The target was a competence protein from Actinomycetes.

Target sequence: MTAARDVAAGLLAALTERGWTVATAESLTGGQVAATLVDVPGASRSLRGGVVAYATDLKGSVLGVDADLLAAHGAVHPEVARQMAEGVRAVLGADVGLATTGVAGPDPQDGFSPGTVHVAVAGPAGTVVRSLELTGDRPAIRTATCAAVLREALHAVRSAHPGGGAGTPGPPDALELS

Starting minibinder sequence: MSASEQIYFIVNYFEVYLHIENGESGKRKIRITVPKEKFEKFKKTLESYKNLLKQFKNVKIYEKGDKVIIELS

Backbone model:
Amino acid sequence: MTAARDVAAGLLAALTERGWTVATAESLTGGQVAATLVDVPGASRSLRGGVVAYATDLKGSVLGVDADLLAAHGAVHPEVARQMAEGVRAVLGADVGLATTGVAGPDPQDGFSPGTVHVAVAGPAGTVVRSLELTGDRPAIRTATCAAVLREALHAVRSAHPGGGAGTPGPPDALELS
Amino acid sequence: MSASEQIYFIVNYFEVYLHIENGESGKRKIRITVPKEKFEKFKKTLESYKNLLKQFKNVKIYEKGDKVIIELS
């Protein structure tokens, strides 16, 4: 918990530095990602808000996740996480969208065991999805998922190109990095 | 820059999709989805990073529709 708050503070600082906003699209974490961000003083500079799309149909109707995808694969799928993150960016007008979906347990869901989770970060430089097999009970899985999406977001924001949006610099080559 | 940081940097620059699978048994699997129109420059950029691809046991590159898929493991 303290580690997740430190990551959240780092993320909000990195977002502020870039002038970027963030929104959350949560399922199994139930609002915990947004709450962890809100715990950081000054979060309102960057955090636009969040959507808890807990029921599968709300992922479609609120966040625009493809209905055929949801019908064929259910909510526990890396493409669903990708579309949730991209959808919340559009719905809440944020630069960065964070998404969490998966099985917190104790029962399996859609044929997936507890700890099967997908987190996504959609940003100006594209989208990253991380698929995880977490261990522990329901609170541990939810907490680890929250930390995972925040760490992924921080890495994505810190790795974003300095000139993003303003110009089109050529990609660096290996000689420039040596 | 580590291999991971180099991949994030390149993926970010080209604005392409990155999927990372981290299993509990340890091995990372990485899938990058690149539009065909970006692939030539993407590949050239990847190759300019000394020994980046050599850090993976398996590299698979194949076409799927209008995309090229690069899988690293």

All structures were computed, and every reported effect rests on a prediction of the interface rather than a measurement.

## Variant 1: position 22

The binder received glutamate in place of Asn22, a first-strand residue whose backbone hydrogen-bonded to that of target Ser131. Through this mutation, predicted affinity rose, and the change was carried forward. Glu22 kept the backbone pairing, packed against target Leu132 and formed a salt bridge with target Arg130. The pairing of opposite charges probably supplied the gain.

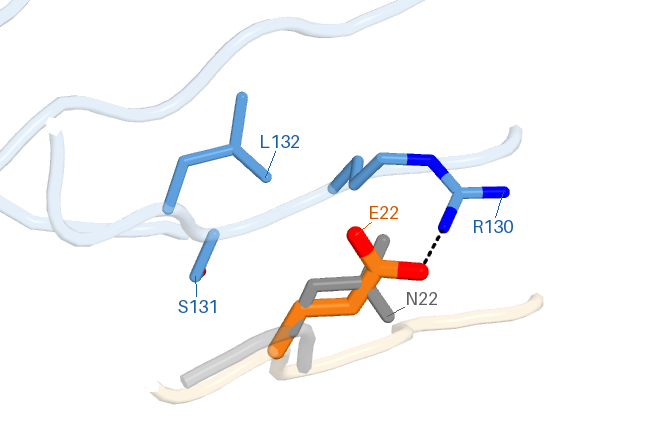
Glutamate (orange) in place of binder Asn22 (gray), with target Arg130, Ser131 and Leu132 (blue). In every panel, a dashed line is a polar contact in that particular model; the text follows the consensus of the predictions, so the two can differ.

## Variant 2: position 24

Lysine was put in place of binder Glu24, a loop residue that grazed target Glu133. With it, the binder was predicted to bind better than the best design so far, and the mutation was kept. Lys24 lay against target Glu133 and Thr135, plausibly turning charge repulsion into attraction.

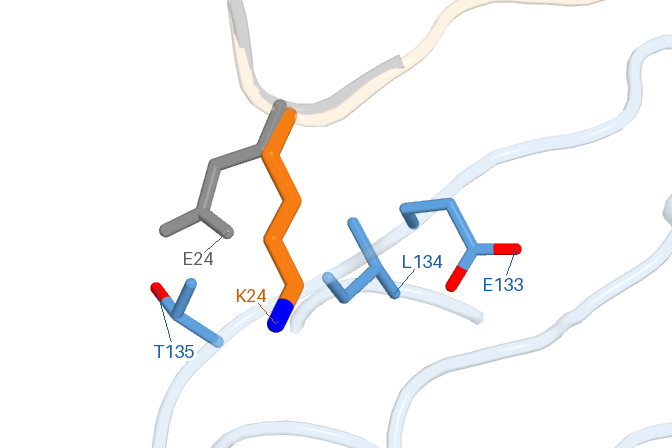
Lysine in place of binder Glu24, with target Glu133, Leu134 and Thr135.

## Variant 3: position 12

The binder's first helix took isoleucine in place of Asn12, which touched target Ala125. The predicted effect was about neutral, so asparagine stayed. Ile12 met target Ser159 and Ala160 instead, apparently an even trade.

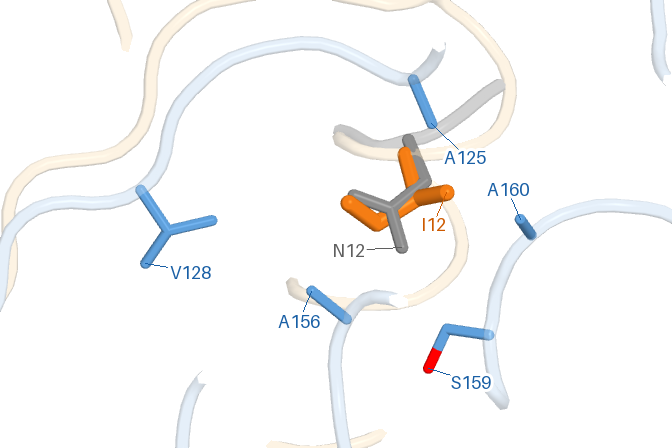
Isoleucine in place of binder Asn12, with target Ala125, Ser159 and Ala160.

## Variant 4: position 22

Leucine was tried in place of binder Glu22, the salt-bridge partner of target Arg130. The variant lost much predicted affinity and was set aside. No reliable binding arrangement emerged. Leucine is similar in size but uncharged, suggesting that the charge mattered.

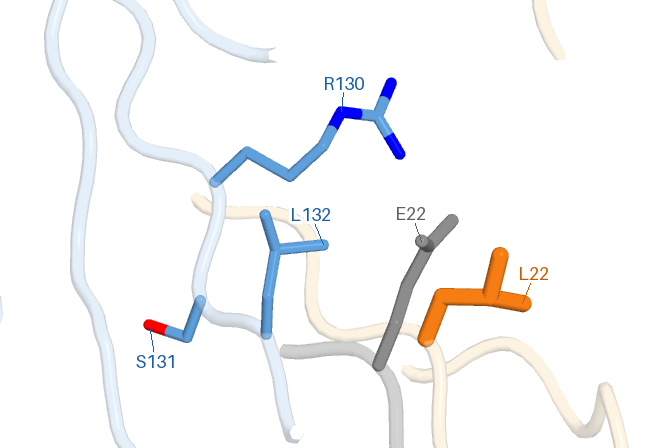
Leucine in place of binder Glu22, with target Arg130, Ser131 and Leu132.

## Variant 5: positions 15 and 22

This binder carried valine in place of Glu15, a loop residue touching target Ala125 and Gly165, and serine in place of the salt-bridging Glu22. Predicted affinity fell sharply, and neither mutation was kept. The complex could not be modelled with confidence. Losing the bridge to target Arg130 was a likely cause, though valine's share was not isolated.

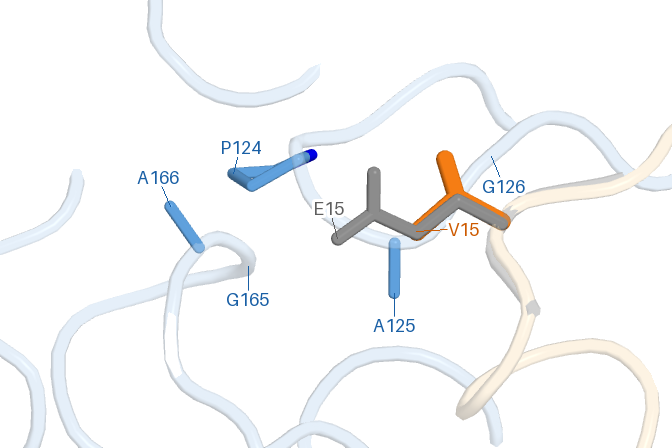
Valine in place of binder Glu15, overlaid on the earlier design's pose, with target Ala125, Gly126 and Gly165.

## Variant 6: position 21

The binder's first strand took leucine in place of Glu21, which rested against target Ser131. With leucine there, binding was expected to be worse, and glutamate stayed. Leu21 only brushed that serine, while binder Phe9 lost contact with target Pro172, and binder Tyr13 its packing against target Pro169 and Gly170. Why those distant contacts changed was unclear.

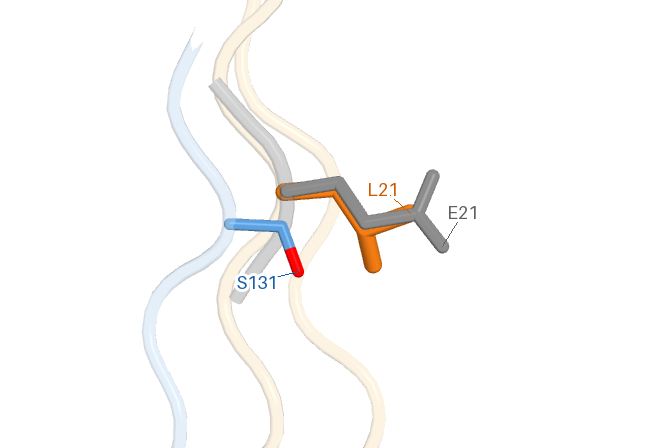
Leucine in place of binder Glu21, with target Ser131.

## Variant 7: position 19

Aspartate was put in place of binder His19, a first-strand residue that lay against target Pro78 and Val129 and hydrogen-bonded to target Ser131. The prediction was strongly unfavorable, and the mutation was dropped. The binder shifted, its Leu18 and Ile20 now pairing with target Ala125 and Thr127, and its Asp19 sitting near the like-charged target Glu86. The histidine may have held the strands in register.

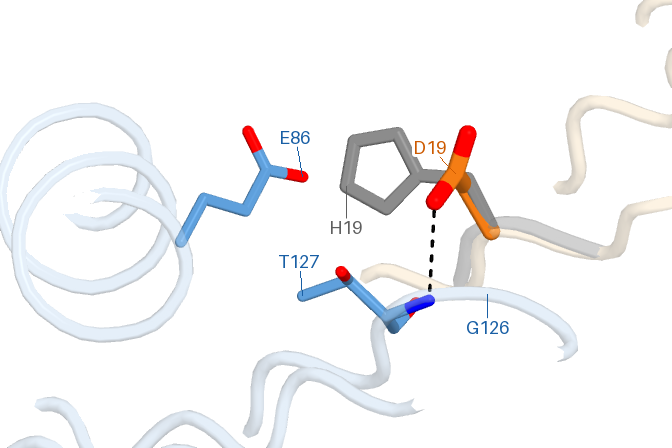
Aspartate in place of binder His19, with the old binder overlaid on the new pose and target Glu86, Gly126 and Thr127.

## Variant 8: position 18

Phenylalanine went in place of binder Leu18, a first-strand residue that touched target Val128 and made backbone hydrogen bonds with target Thr127 and Val129. The variant lost predicted affinity and was not kept. The same contacts persisted, leaving the loss unexplained, although the larger ring may have fitted less well.

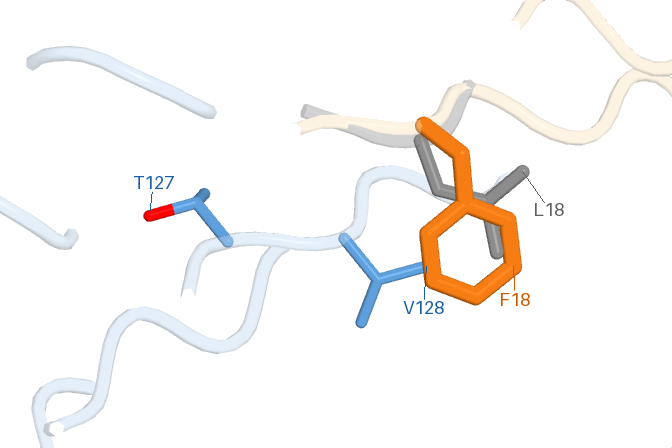
Phenylalanine in place of binder Leu18, with target Thr127 and Val128.

## Variant 9: position 18

Histidine was next tried in place of binder Leu18, beside target Val128. Through this mutation, computed affinity fell steeply, so leucine remained. The binder's placement became uncertain. A polar ring probably suited the valine's nonpolar surface even less than phenylalanine had.

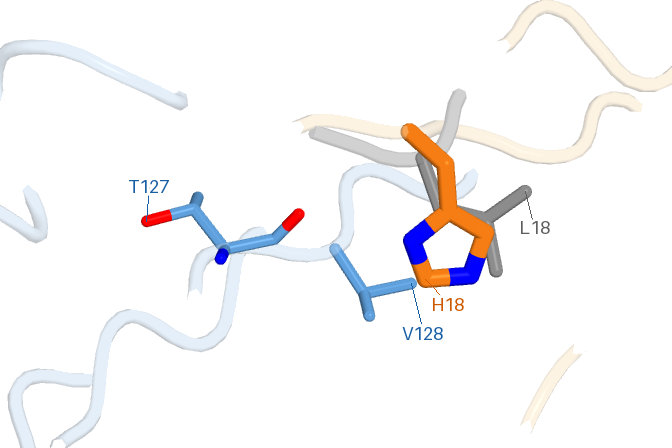
Histidine in place of binder Leu18, overlaid on the earlier design's pose, with target Thr127 and Val128.

## Variant 10: position 49

A binder loop took phenylalanine in place of Tyr49, which hydrogen-bonded to the backbone of target Pro172 and touched target Ala174 and Leu177. With it, binding was predicted to be about the same, and tyrosine stayed. Phe49 packed against target Asp173, Ala174 and Leu177, suggesting that the hydrogen bond was dispensable.

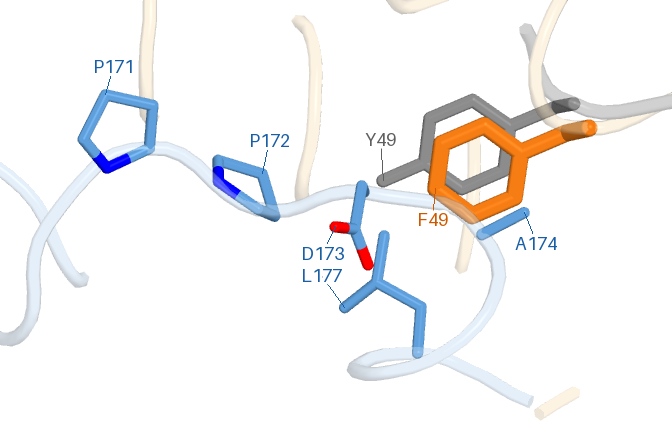
Phenylalanine in place of binder Tyr49, with target Pro172, Asp173, Ala174 and Leu177.

## Variant 11: positions 12 and 19

This binder combined phenylalanine in place of Asn12, beside target Ala125, with arginine in place of His19, which contacted target Pro78, Val129 and Ser131. The pair was predicted to be highly unfavorable and was discarded. No dependable complex was obtained. Loss of the histidine may have been enough, but the two effects could not be separated.

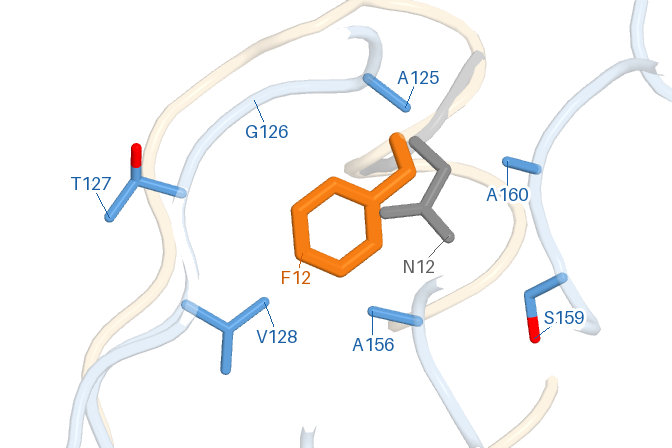
Phenylalanine in place of binder Asn12, overlaid on the earlier design's pose, with target Ala125, Ala156 and Ser159.

## Variant 12: position 19

Valine alone was put in place of binder His19, the hydrogen-bond partner of target Ser131. The variant lost a great deal of predicted affinity and was dropped. It could not be placed confidently on the target. Valine generally suits strands, but presumably lacked the reach and side-chain hydrogen bonding needed here.

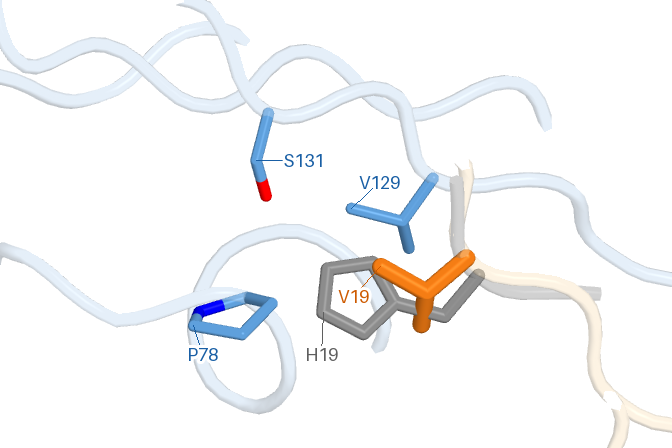
Valine in place of binder His19, with target Pro78, Val129 and Ser131.

## Variant 13: position 8

The binder's first helix took valine in place of Tyr8, which lay against target Val128, Glu152 and His155 and hydrogen-bonded to that glutamate. Modelled affinity fell far below that of the best design so far, so tyrosine stayed. Val8 merely grazed target Ser159 and seemed too short to fill the ring's space.

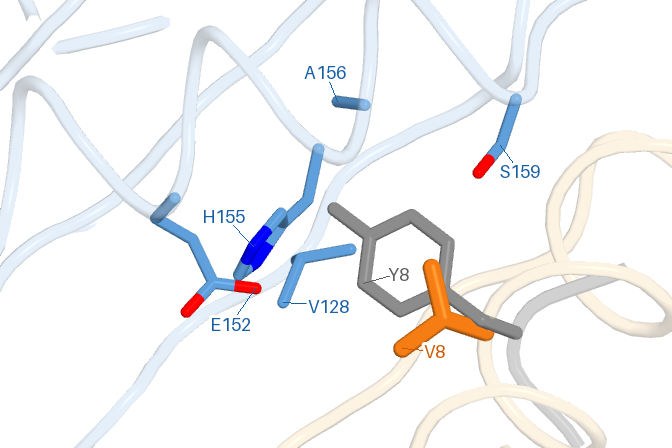
Valine in place of binder Tyr8, with target Val128, Glu152, His155 and Ser159.

## Variant 14: position 20

Leucine went in place of binder Ile20, a first-strand residue that touched target Arg130 and paired with the backbone of target Val129 and Ser131. With leucine, binding was expected to be weaker, and the mutation was not kept. Leu20 retained those contacts and added target Val128, so contacts did not explain the loss. Isoleucine's beta branching may have supported the strand better.

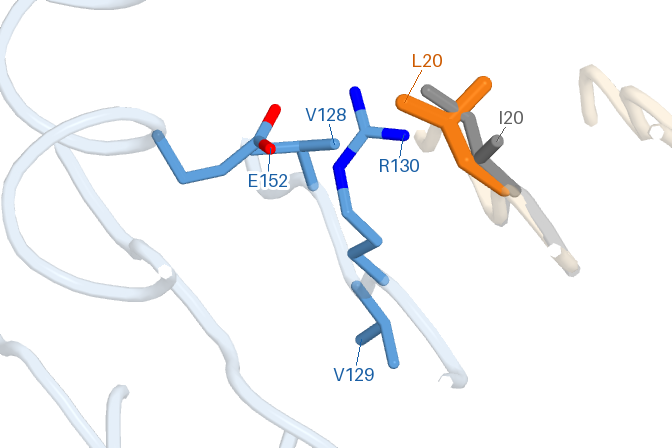
Leucine in place of binder Ile20, with target Val128, Val129 and Arg130.

## Variant 15: positions 4 and 15

The binder received glutamate in place of Ser4, a first-helix residue without a lasting target contact, and glycine in place of Glu15, which touched target Ala125 and Gly165. The prediction was favorable, and both were carried forward. Glu4 formed a salt bridge with target Arg130, while Gly15 skimmed target Ala125 and Gly126. The bridge, greater freedom in the loop, or both could have helped.

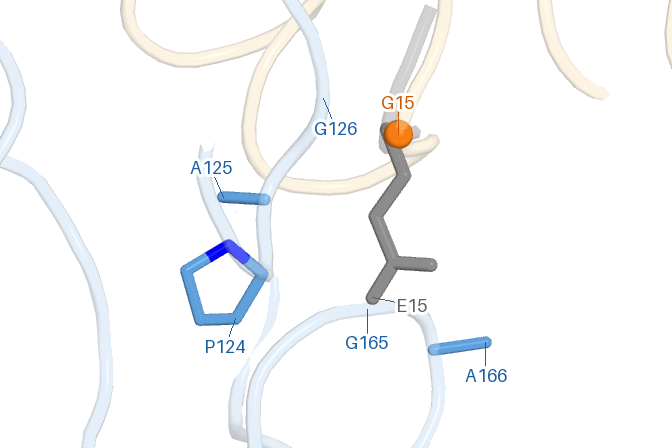
Glycine in place of binder Glu15, with target Ala125, Gly126 and Gly165.

## Variant 16: position 23

Asparagine was tried in place of binder Gly23, a first-strand residue in faint contact with target Glu133. The variant roughly matched the predicted affinity of the best design so far and was not adopted. Asn23 found no consistent partner on the target, which may explain the indifference.

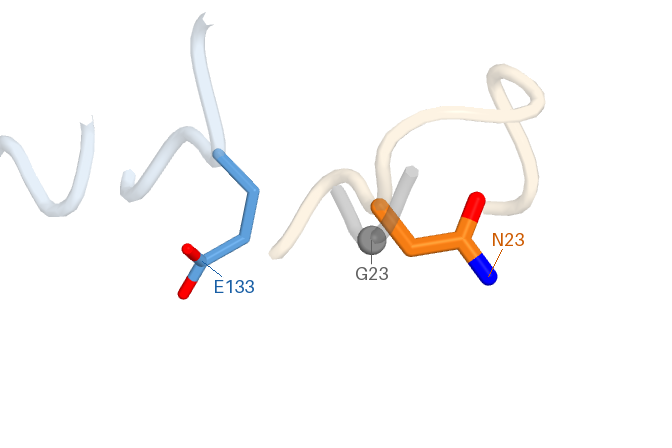
Asparagine in place of binder Gly23, with target Glu133.

## Variant 17: position 12

Leucine was put in place of binder Asn12, which still touched target Ala125. Through this mutation, predicted affinity rose, and it was kept. Leu12 preserved that contact and reached target Ala156 and Ser159, while binder Tyr8 gained a hydrogen bond to the backbone of target Glu152. Leucine's shape probably fitted between the alanines better than isoleucine's, although the two were tested in different backgrounds.

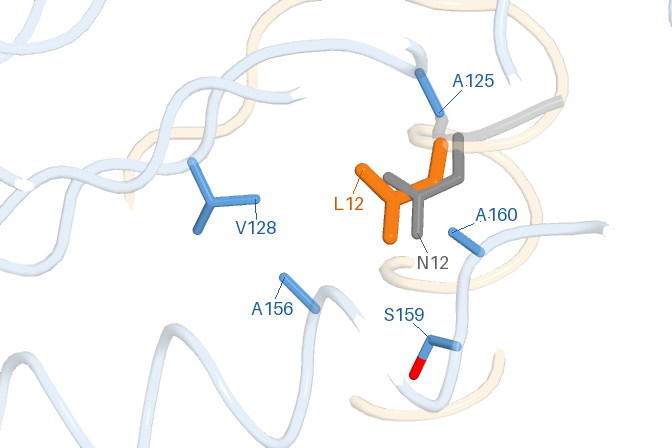
Leucine in place of binder Asn12, with target Ala125, Ala156 and Ser159.

## Variant 18: position 8

Glutamate went in place of binder Tyr8, which now contacted target Val128, Glu152, His155, Ala156 and Ser159. With it, the binder was predicted to bind worse, and tyrosine was retained. Glu8 still touched target Val128 and His155 but lacked tyrosine's hydrogen bonds and brought negative charge near target Glu152. Repulsion and reduced packing probably both contributed.

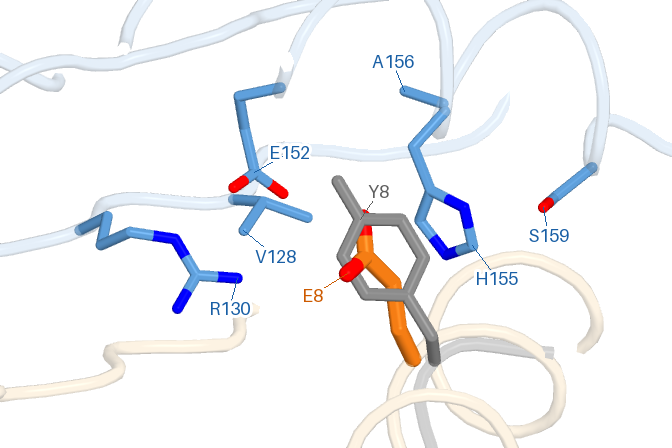
Glutamate in place of binder Tyr8, with target Val128, Glu152 and His155.

## The resulting design

Variant 17 was the best overall, with far better predicted binding than the starting design. It differed from the start by Glu4, Leu12, Gly15, Glu22 and Lys24.

Final sequence: MSAEEQIYFIVLYFGVYLHIEEGKSGKRKIRITVPKEKFEKFKKTLESYKNLLKQFKNVKIYEKGDKVIIELS

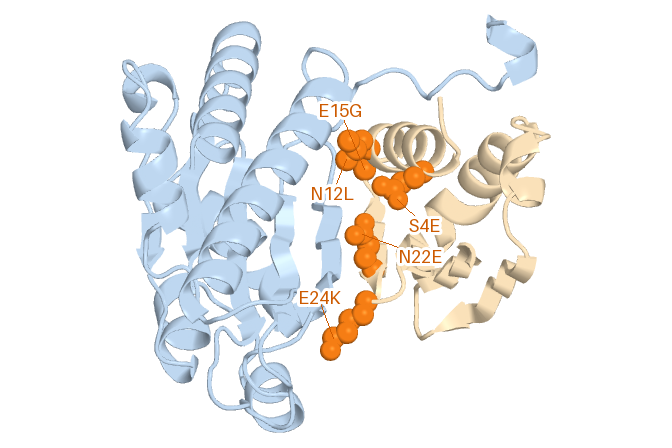
The whole final complex, with the target pale blue, the binder pale orange and side chains that differ from the start as orange spheres.

The predictions favored a binder strand paired with target Thr127 through Ser131. Along it, they preferred leucine at binder position 18, histidine at 19, isoleucine at 20 and glutamate at 21 and 22, the last bridging to target Arg130. Lysine at binder position 24 complemented target Glu133. On the binder's first helix, they favored tyrosine at 8, for packing and hydrogen bonding to target Glu152, and leucine at 12, against the target's alanines. Binder Glu4 and Gly15 were supported only as a pair, while positions 23 and 49 tolerated the replacements tried.

The predictions argued against removing the charge at binder position 22, replacing His19, putting a ring at 18 or leucine at 20 or 21, and using a small or acidic side chain at 8.